# A helical minibinder against a Burkholderiaceae DUF2249 protein

The starting design is a 64-residue minibinder that lays two helices against a DUF2249 domain-containing protein from Burkholderiaceae.

Target sequence: MSTIAISPAVIVVDVGTVDPRERHSMVFDTFAGLAPGQALELVSDHNPEPLLEEFVAELPDGFWWRREKGHLNLWRVLIGKPATALD

Starting binder: SLSEEEREERRRMKERLIDIIVEIANILWELVYENPGDPEIREMAKAIFDILRKLDEIVRAVFQ

The predicted pose of the binder on its target:
């Protein structure tokens, strides 16, 4: 089983009621505030693939992304800030 | 010019490639975390992340 270390503090970001134009910036702002080793859990009623594309473009070695088992029409994703930099 | 159906197919192909990049990145982080203090693992991860960044650039250029 693949295991990525996660800090006990997981911040939940539910974008279901957020204007689509503001969803990406809200997630990025939340991510920027994470300490190394922390993660946020995205809860979305829309496919988060466009957000993932932004993360890869902006932070290719600055995050990890793990889909959780979801329900129909609901996506749950953990987006983590690495505990160490590779510099 | 591409039809709407063809544009959707290309977008799905782009999405699959981005997903693969992320899966590789997740594996690299797992290796780094499971081998703390191993300089060879760390250097390998850095080199592969550089390759992934270039792959992402190529994918975006091809699929817009």
């Amino acid at each position: 089983m693949s295991t990525i270390a996660i800090s006990p503090a997981v911040i939940v970001v539910d974008v279901g009621t957020v204007d689509p134009r503001e969803r990406h910036s809200m997630v990025f702002d939340t991510f920027a505030g994470l300490a190394p080793g922390q993660a946020l859990e995205l809860v979305s009623d829309h496919n988060p693939e466009p957000l993932l594309e932004e993360f890869v473009a902006e932070l290719p070695d600055g995050f990890w992304w793990r889909r959780e088992k979801g329900h129909l029409n609901l996506w749950r994703v953990l987006i983590g800030k690495p505990a160490t930099a590779l510099d | 010019s591409l039809s709407e159906e063809e544009r959707e197919e290309r977008r799905r192909m782009k999405e699959r490639l981005i997903d693969i990049i992320v899966e590789i990145a997740n594996i690299l982080w797992e290796l780094v975390y499971e081998n703390p203090g191993d300089p060879e693992i760390r250097e390998m991860a850095k080199a592969i992340f550089d390759i992934l960044r270039k792959l992402d650039e190529i994918v975006r250029a091809v699929f817009q």

All structures and binding outcomes here are computed predictions, not laboratory measurements.

On binder helix 1, Ile18 and Val22 meet target Leu52, and Asn26 hydrogen-bonds to the backbone of target Trp65. Binder Lys14 and Asp19 form salt bridges with target Glu53 and Arg67, respectively. Helix 2 sets Phe49 and Arg53 against target Pro60, while side chains from both helices gather around Leu86 in the target's C-terminal loop.

Each step edits the binder, starting from the running best, and only improvements carry forward.

## Step 1: R12E

If R12E is tested, it should come out about level with the starting design. Neither side chain at this helix 1 position keeps contact with the target, which probably explains why reversing the charge matters little. Arg12 stays.

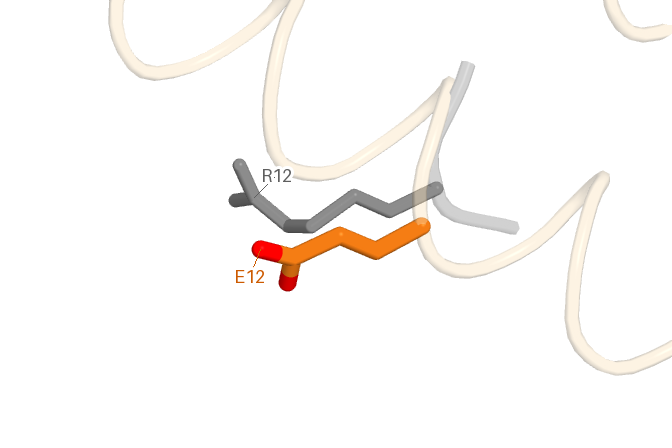
R12E, with the old side chain gray and the new one orange; target residues, blue in close-ups, are too distant to appear. These views use one predicted model apiece and draw its polar contacts as dashes; only those that persist from model to model count as bonds in the text.

## Step 2: W29E/Y33I

With W29E/Y33I, the binder likely ranks below the running best. On helix 1, Trp29 rests against target Pro82 and Leu86, while Tyr33 touches target Ile4 and hydrogen-bonds to the backbone of target Ala83. The variant cannot be placed reliably. Glutamate plausibly suits tryptophan's nonpolar surroundings poorly, but either edit could be responsible.

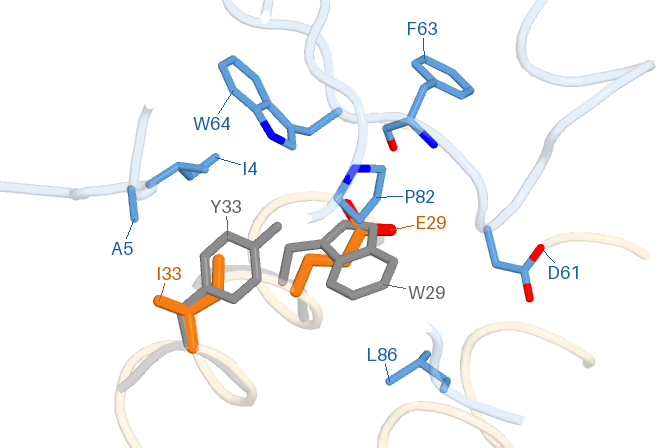
W29E/Y33I overlaid on the earlier pose, with target Ile4, Pro82 and Leu86.

## Step 3: Y33E

With Y33E included, the design is predicted to outbind the running best. Glu33 gives up tyrosine's packing and hydrogen bond, only grazing target Pro82 and Ala83. Elsewhere, binder Trp29 gains contact with target Asp61 and binder Val32 with target Thr84, while binder Arg42 loses its bond to the backbone of target Ala85. Removing the ring may let its neighbours settle better. Y33E carries forward.

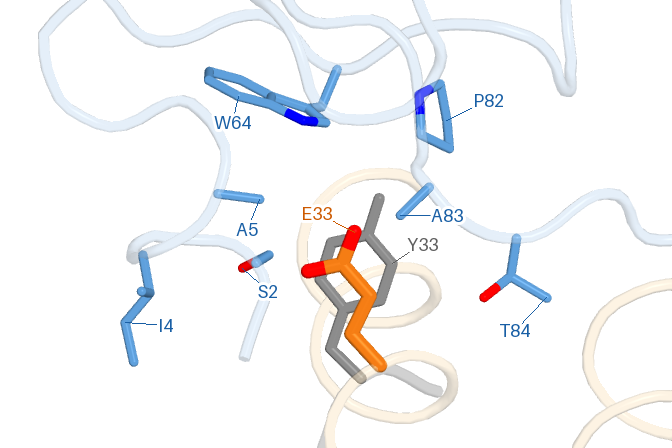
Y33E beside target Ile4, Pro82 and Ala83.

## Step 4: R60W

Against the target, R60W makes for a far worse predicted binder. Arg60, on helix 2, lies against target Glu53 and hydrogen-bonds to its backbone. No dependable arrangement emerges with tryptophan, whose rigid, bulky ring may fit beside the target helix less easily than a flexible chain.

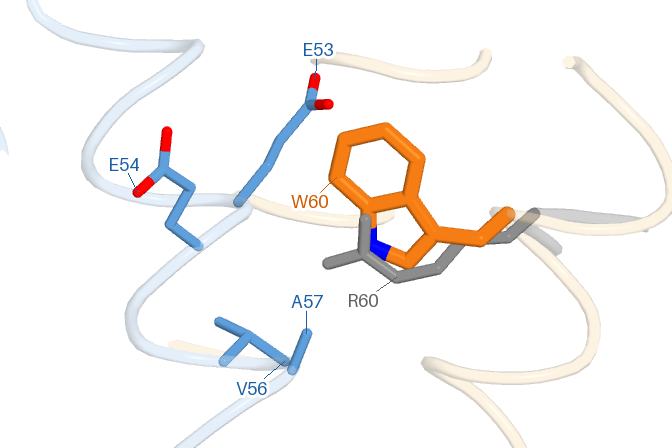
R60W overlaid on the earlier pose, with target Glu53, Val56 and Ala57.

## Step 5: D19E/V22I

If D19E/V22I is tested, it should fall far behind the running best. Binder Glu19 loses the salt bridge to target Arg67 yet remains near the like-charged target Glu49. Binder Ile22 keeps valine's contacts with target Leu52 and Trp65 and adds Val56 and Phe63. However, binder Ala45 and Phe49 lose target Leu86 and Pro60, respectively. The broken bridge or a displaced helix 2 could outweigh the extra packing.

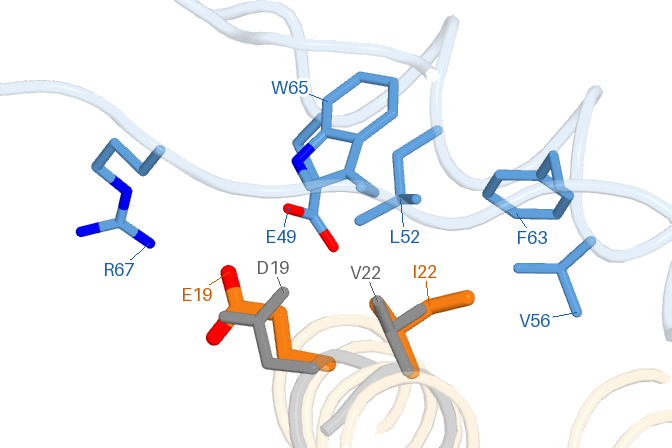
D19E/V22I among target Glu49, Leu52, Trp65 and Arg67.

## Step 6: E33F/A45V

With E33F/A45V, the binder likely ranks alongside the running best. Phe33 finds no lasting partner, and Val45 on helix 2 touches target Leu86 as alanine does. Binder Arg42 gains hydrogen bonds to target Thr84 and the Ala85 backbone, while binder Val32 loses target Thr84 and Leu86. These changes may cancel, and neither edit is kept.

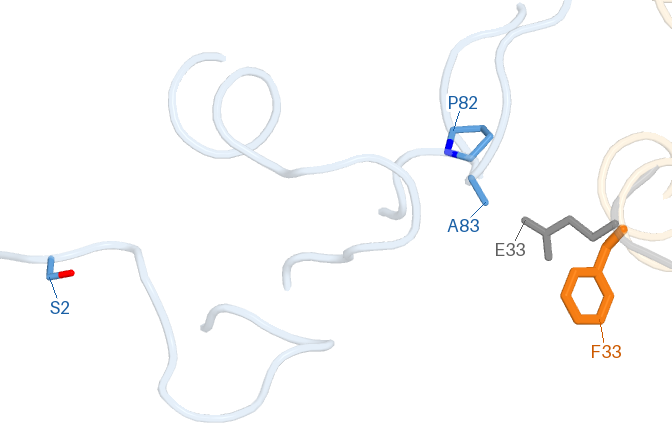
E33F with target Ser2, Pro82 and Ala83.

## Step 7: I18F/N26D

A binder carrying I18F/N26D is expected to underperform the running best by a wide margin. Binder Ile18 fits against target Leu52 and Glu53, and binder Asn26 bonds to the strand backbone at target Trp65. The new contacts are uncertain. Phenylalanine may crowd the target helix, or aspartate may fail because it lacks asparagine's hydrogen-bond donor.

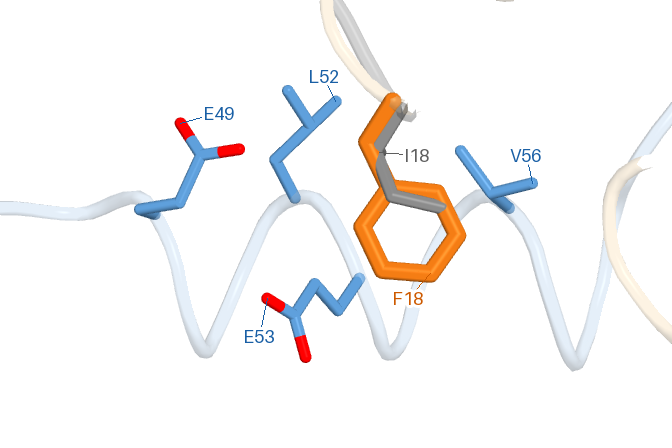
I18F overlaid on the earlier pose, with target Leu52 and Glu53.

## Step 8: E15R/E30D

E15R/E30D makes for a much weaker binder in the prediction. In the running best, helix 1 places Glu15 against target Glu49 and near target Glu53, while its Glu30 forms a salt bridge with target Arg66. Arginine looks complementary to that acidic patch, but the variant has no trustworthy placement, and the contacts leave the drop unexplained.

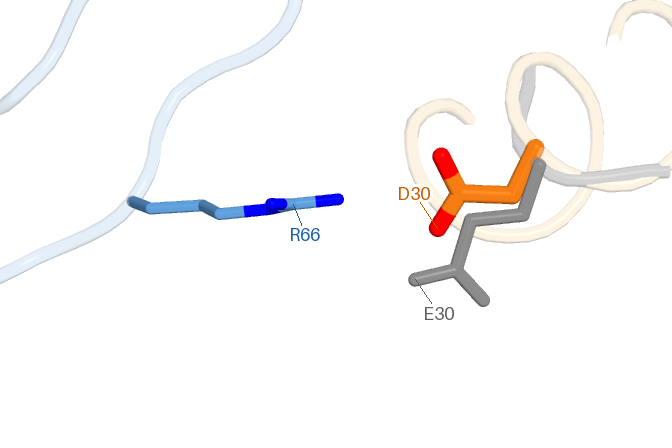
E30D overlaid on the earlier pose, with target Arg66.

## Step 9: E30H/F49M

If E30H/F49M is tested, it should trail far behind the running best. The edits remove the acid that pairs with target Arg66 and the ring that contacts target Pro60, Asp61 and Leu86. How the variant sits is unresolved. Methionine may span those target loops less well than phenylalanine, though its effect is not isolated.

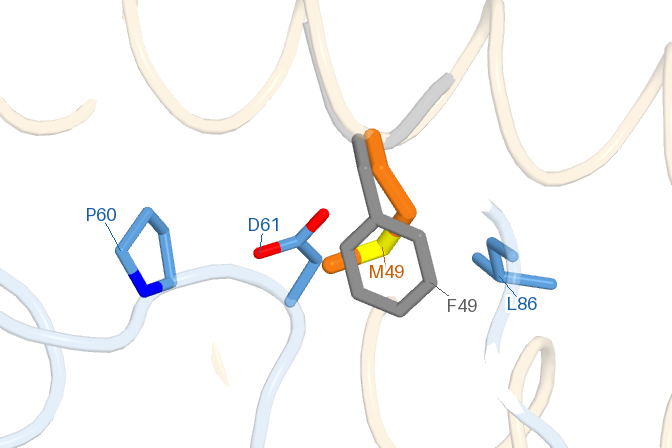
F49M overlaid on the earlier pose, with target Pro60, Asp61 and Leu86.

## Step 10: E30A/V32L

With E30A/V32L, the binder likely ranks above the running best. Ala30 abandons the bridge to target Arg66, so that pairing appears dispensable. Binder Leu32 keeps valine's contact with target Leu86 but not Thr84. Binder Arg42 regains the backbone of target Ala85, and binder Ala45 leaves target Leu86. The longer leucine may fit the loop better, although neither edit can take sole credit. Both carry forward.

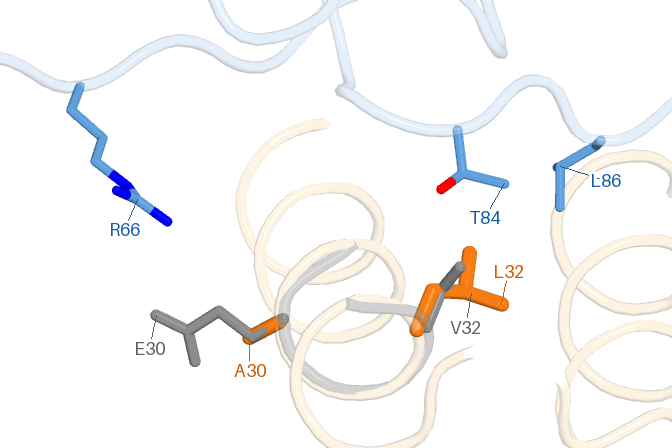
E30A/V32L with target Arg66, Thr84 and Leu86.

## Step 11: E15K/R60H

With E15K/R60H included, the binder is expected to underperform the running best. Lys15 still touches target Glu49 and removes the like-charge pairing with target Glu53. Binder His60 only brushes target Glu53, losing arginine's backbone hydrogen bond and its contact with target Ala57. Those losses, with no new packing to offset them, may outweigh the charge relief.

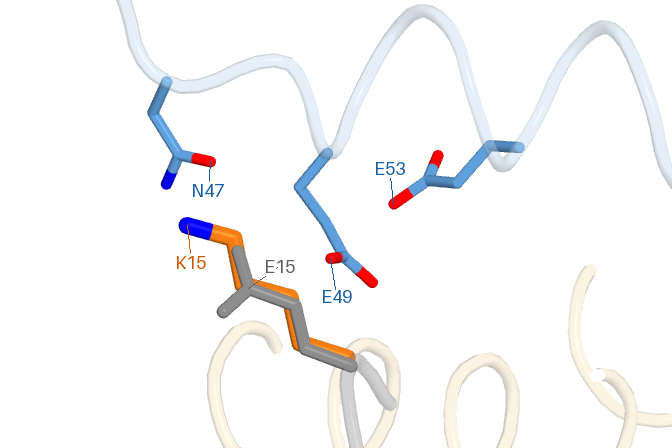
E15K beside target Asn47, Glu49 and Glu53.

## Step 12: L32K

Against the target, L32K makes for a far poorer predicted binder. Binder Leu32 makes a hydrophobic contact with target Leu86, whereas the lysine variant finds no convincing fit. The likely cost is putting a charge against a nonpolar side chain.

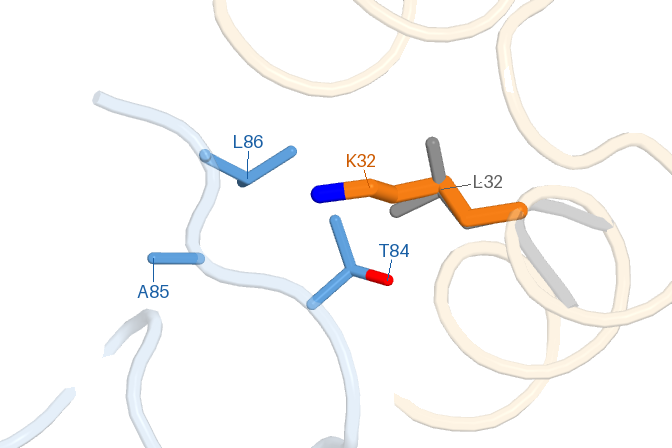
L32K overlaid on the earlier pose, with target Thr84, Ala85 and Leu86.

## Step 13: A25I/R60M

If A25I/R60M is tested, it should come out far ahead of the running best. On helix 1, Ala25 has no stable partner, but Ile25 reaches target Pro60 and Phe63. Binder Met60 merely skims target Glu53, giving up arginine's hydrogen bond and packing, and binder Glu15 no longer sits close to that same acid. Filling a hydrophobic gap is a plausible source of the gain, though neither edit is tried alone. Both carry forward.

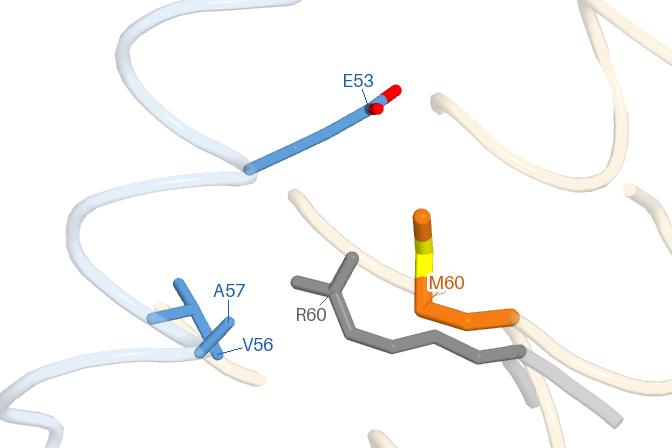
R60M with target Glu53, Val56 and Ala57.

## Step 14: E15D/W29R

With E15D/W29R, the binder likely ranks far below the running best. Binder Glu15 leans on target Glu49. Binder Trp29 now contacts target Asp61, Pro82 and Leu86 and hydrogen-bonds to the backbone of target Phe63. The variant's geometry is uncertain, but arginine probably cannot replace the broad indole surface, and shortening Glu15 may also contribute.

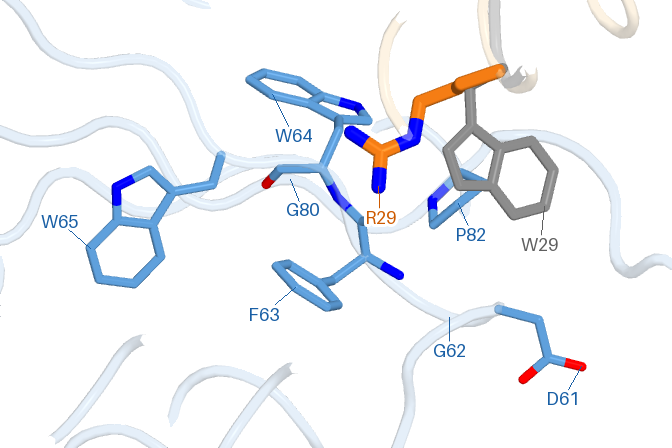
W29R overlaid on the earlier pose, with target Asp61, Phe63 and Pro82.

## Step 15: L32F/F49Y

A binder carrying L32F/F49Y is predicted to fall far short of the running best. Both original residues touch target Leu86, and Phe49 also meets target Pro60 and Asp61. With no reliable placement for the variant, crowding by Phe32 and burial of the Tyr49 hydroxyl remain only possible explanations.

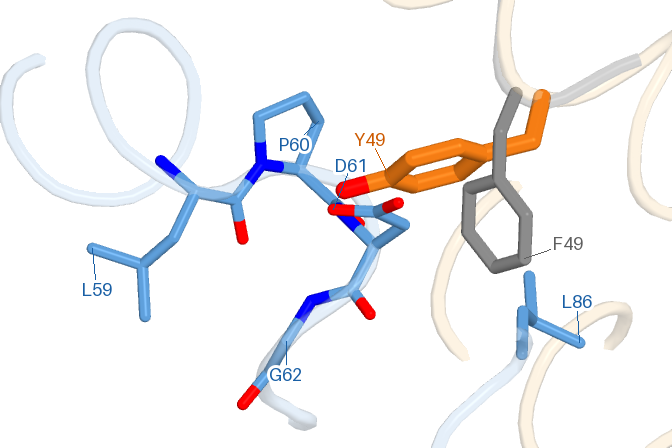
F49Y overlaid on the earlier pose, with target Pro60, Asp61 and Leu86.

## Step 16: N26K/R53M

N26K/R53M makes for much weaker computed binding. Binder Asn26 bonds to the backbone of target Trp65, while binder Arg53 covers target Pro60 and forms a salt bridge with target Asp61. The replacements cannot be positioned with confidence. Lysine may be too long for the backbone bond, and methionine has no charge for the bridge.

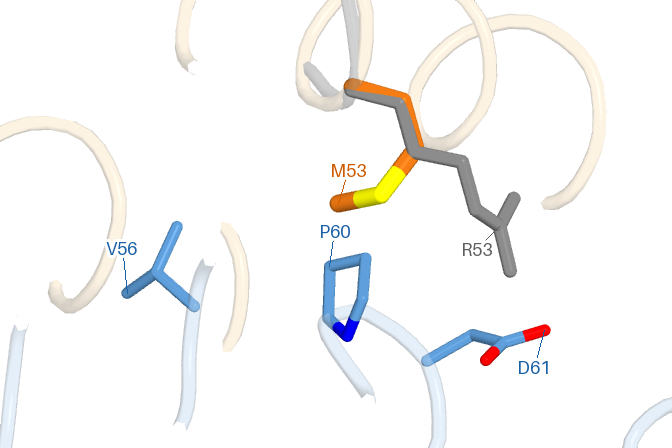
R53M overlaid on the earlier pose, with target Val56, Pro60 and Asp61.

## The resulting design: A25I/E30A/V32L/Y33E/R60M

The best design overall comes from step 13. It is predicted to bind far better than the start, with a confidently modelled interface.

Final binder: SLSEEEREERRRMKERLIDIIVEIINILWALLEENPGDPEIREMAKAIFDILRKLDEIVMAVFQ

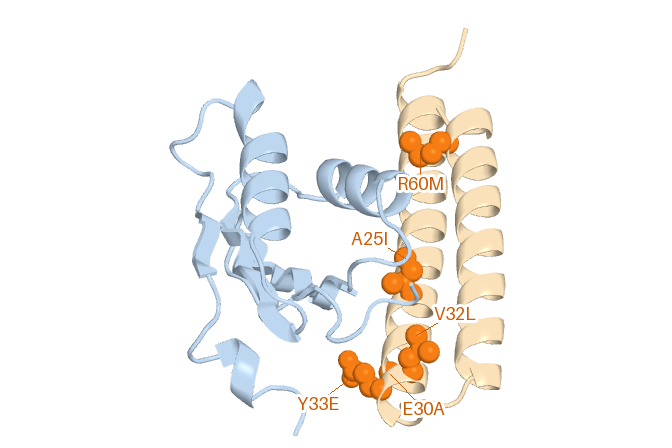
The final complex, with the target pale blue, the binder pale orange and side chains that differ from the start as orange spheres.

## What this target wants

The predictions favor a hydrophobic stripe along binder helix 1: Ile18 and Val22 on target Leu52, Ile25 on target Pro60 and Phe63, and Trp29 and Leu32 on target Leu86. From helix 2, Phe49 spans the target loops.

The favored design also keeps binder Asn26 and Arg42 bonded to target backbone, and binder Lys14, Asp19, Lys46 and Arg53 paired with target Glu53, Arg67, Asp87 and Asp61, respectively, though none of these is probed alone. Binder positions 30, 33 and 60 appear to need little contact, and alanine, glutamate and methionine serve there.

The clearest things to avoid are lysine at binder position 32 and tryptophan at 60. Paired edits also argue, less directly, against replacing binder Glu15, Asn26, Trp29 or Phe49, or enlarging positions 18, 19 and 22.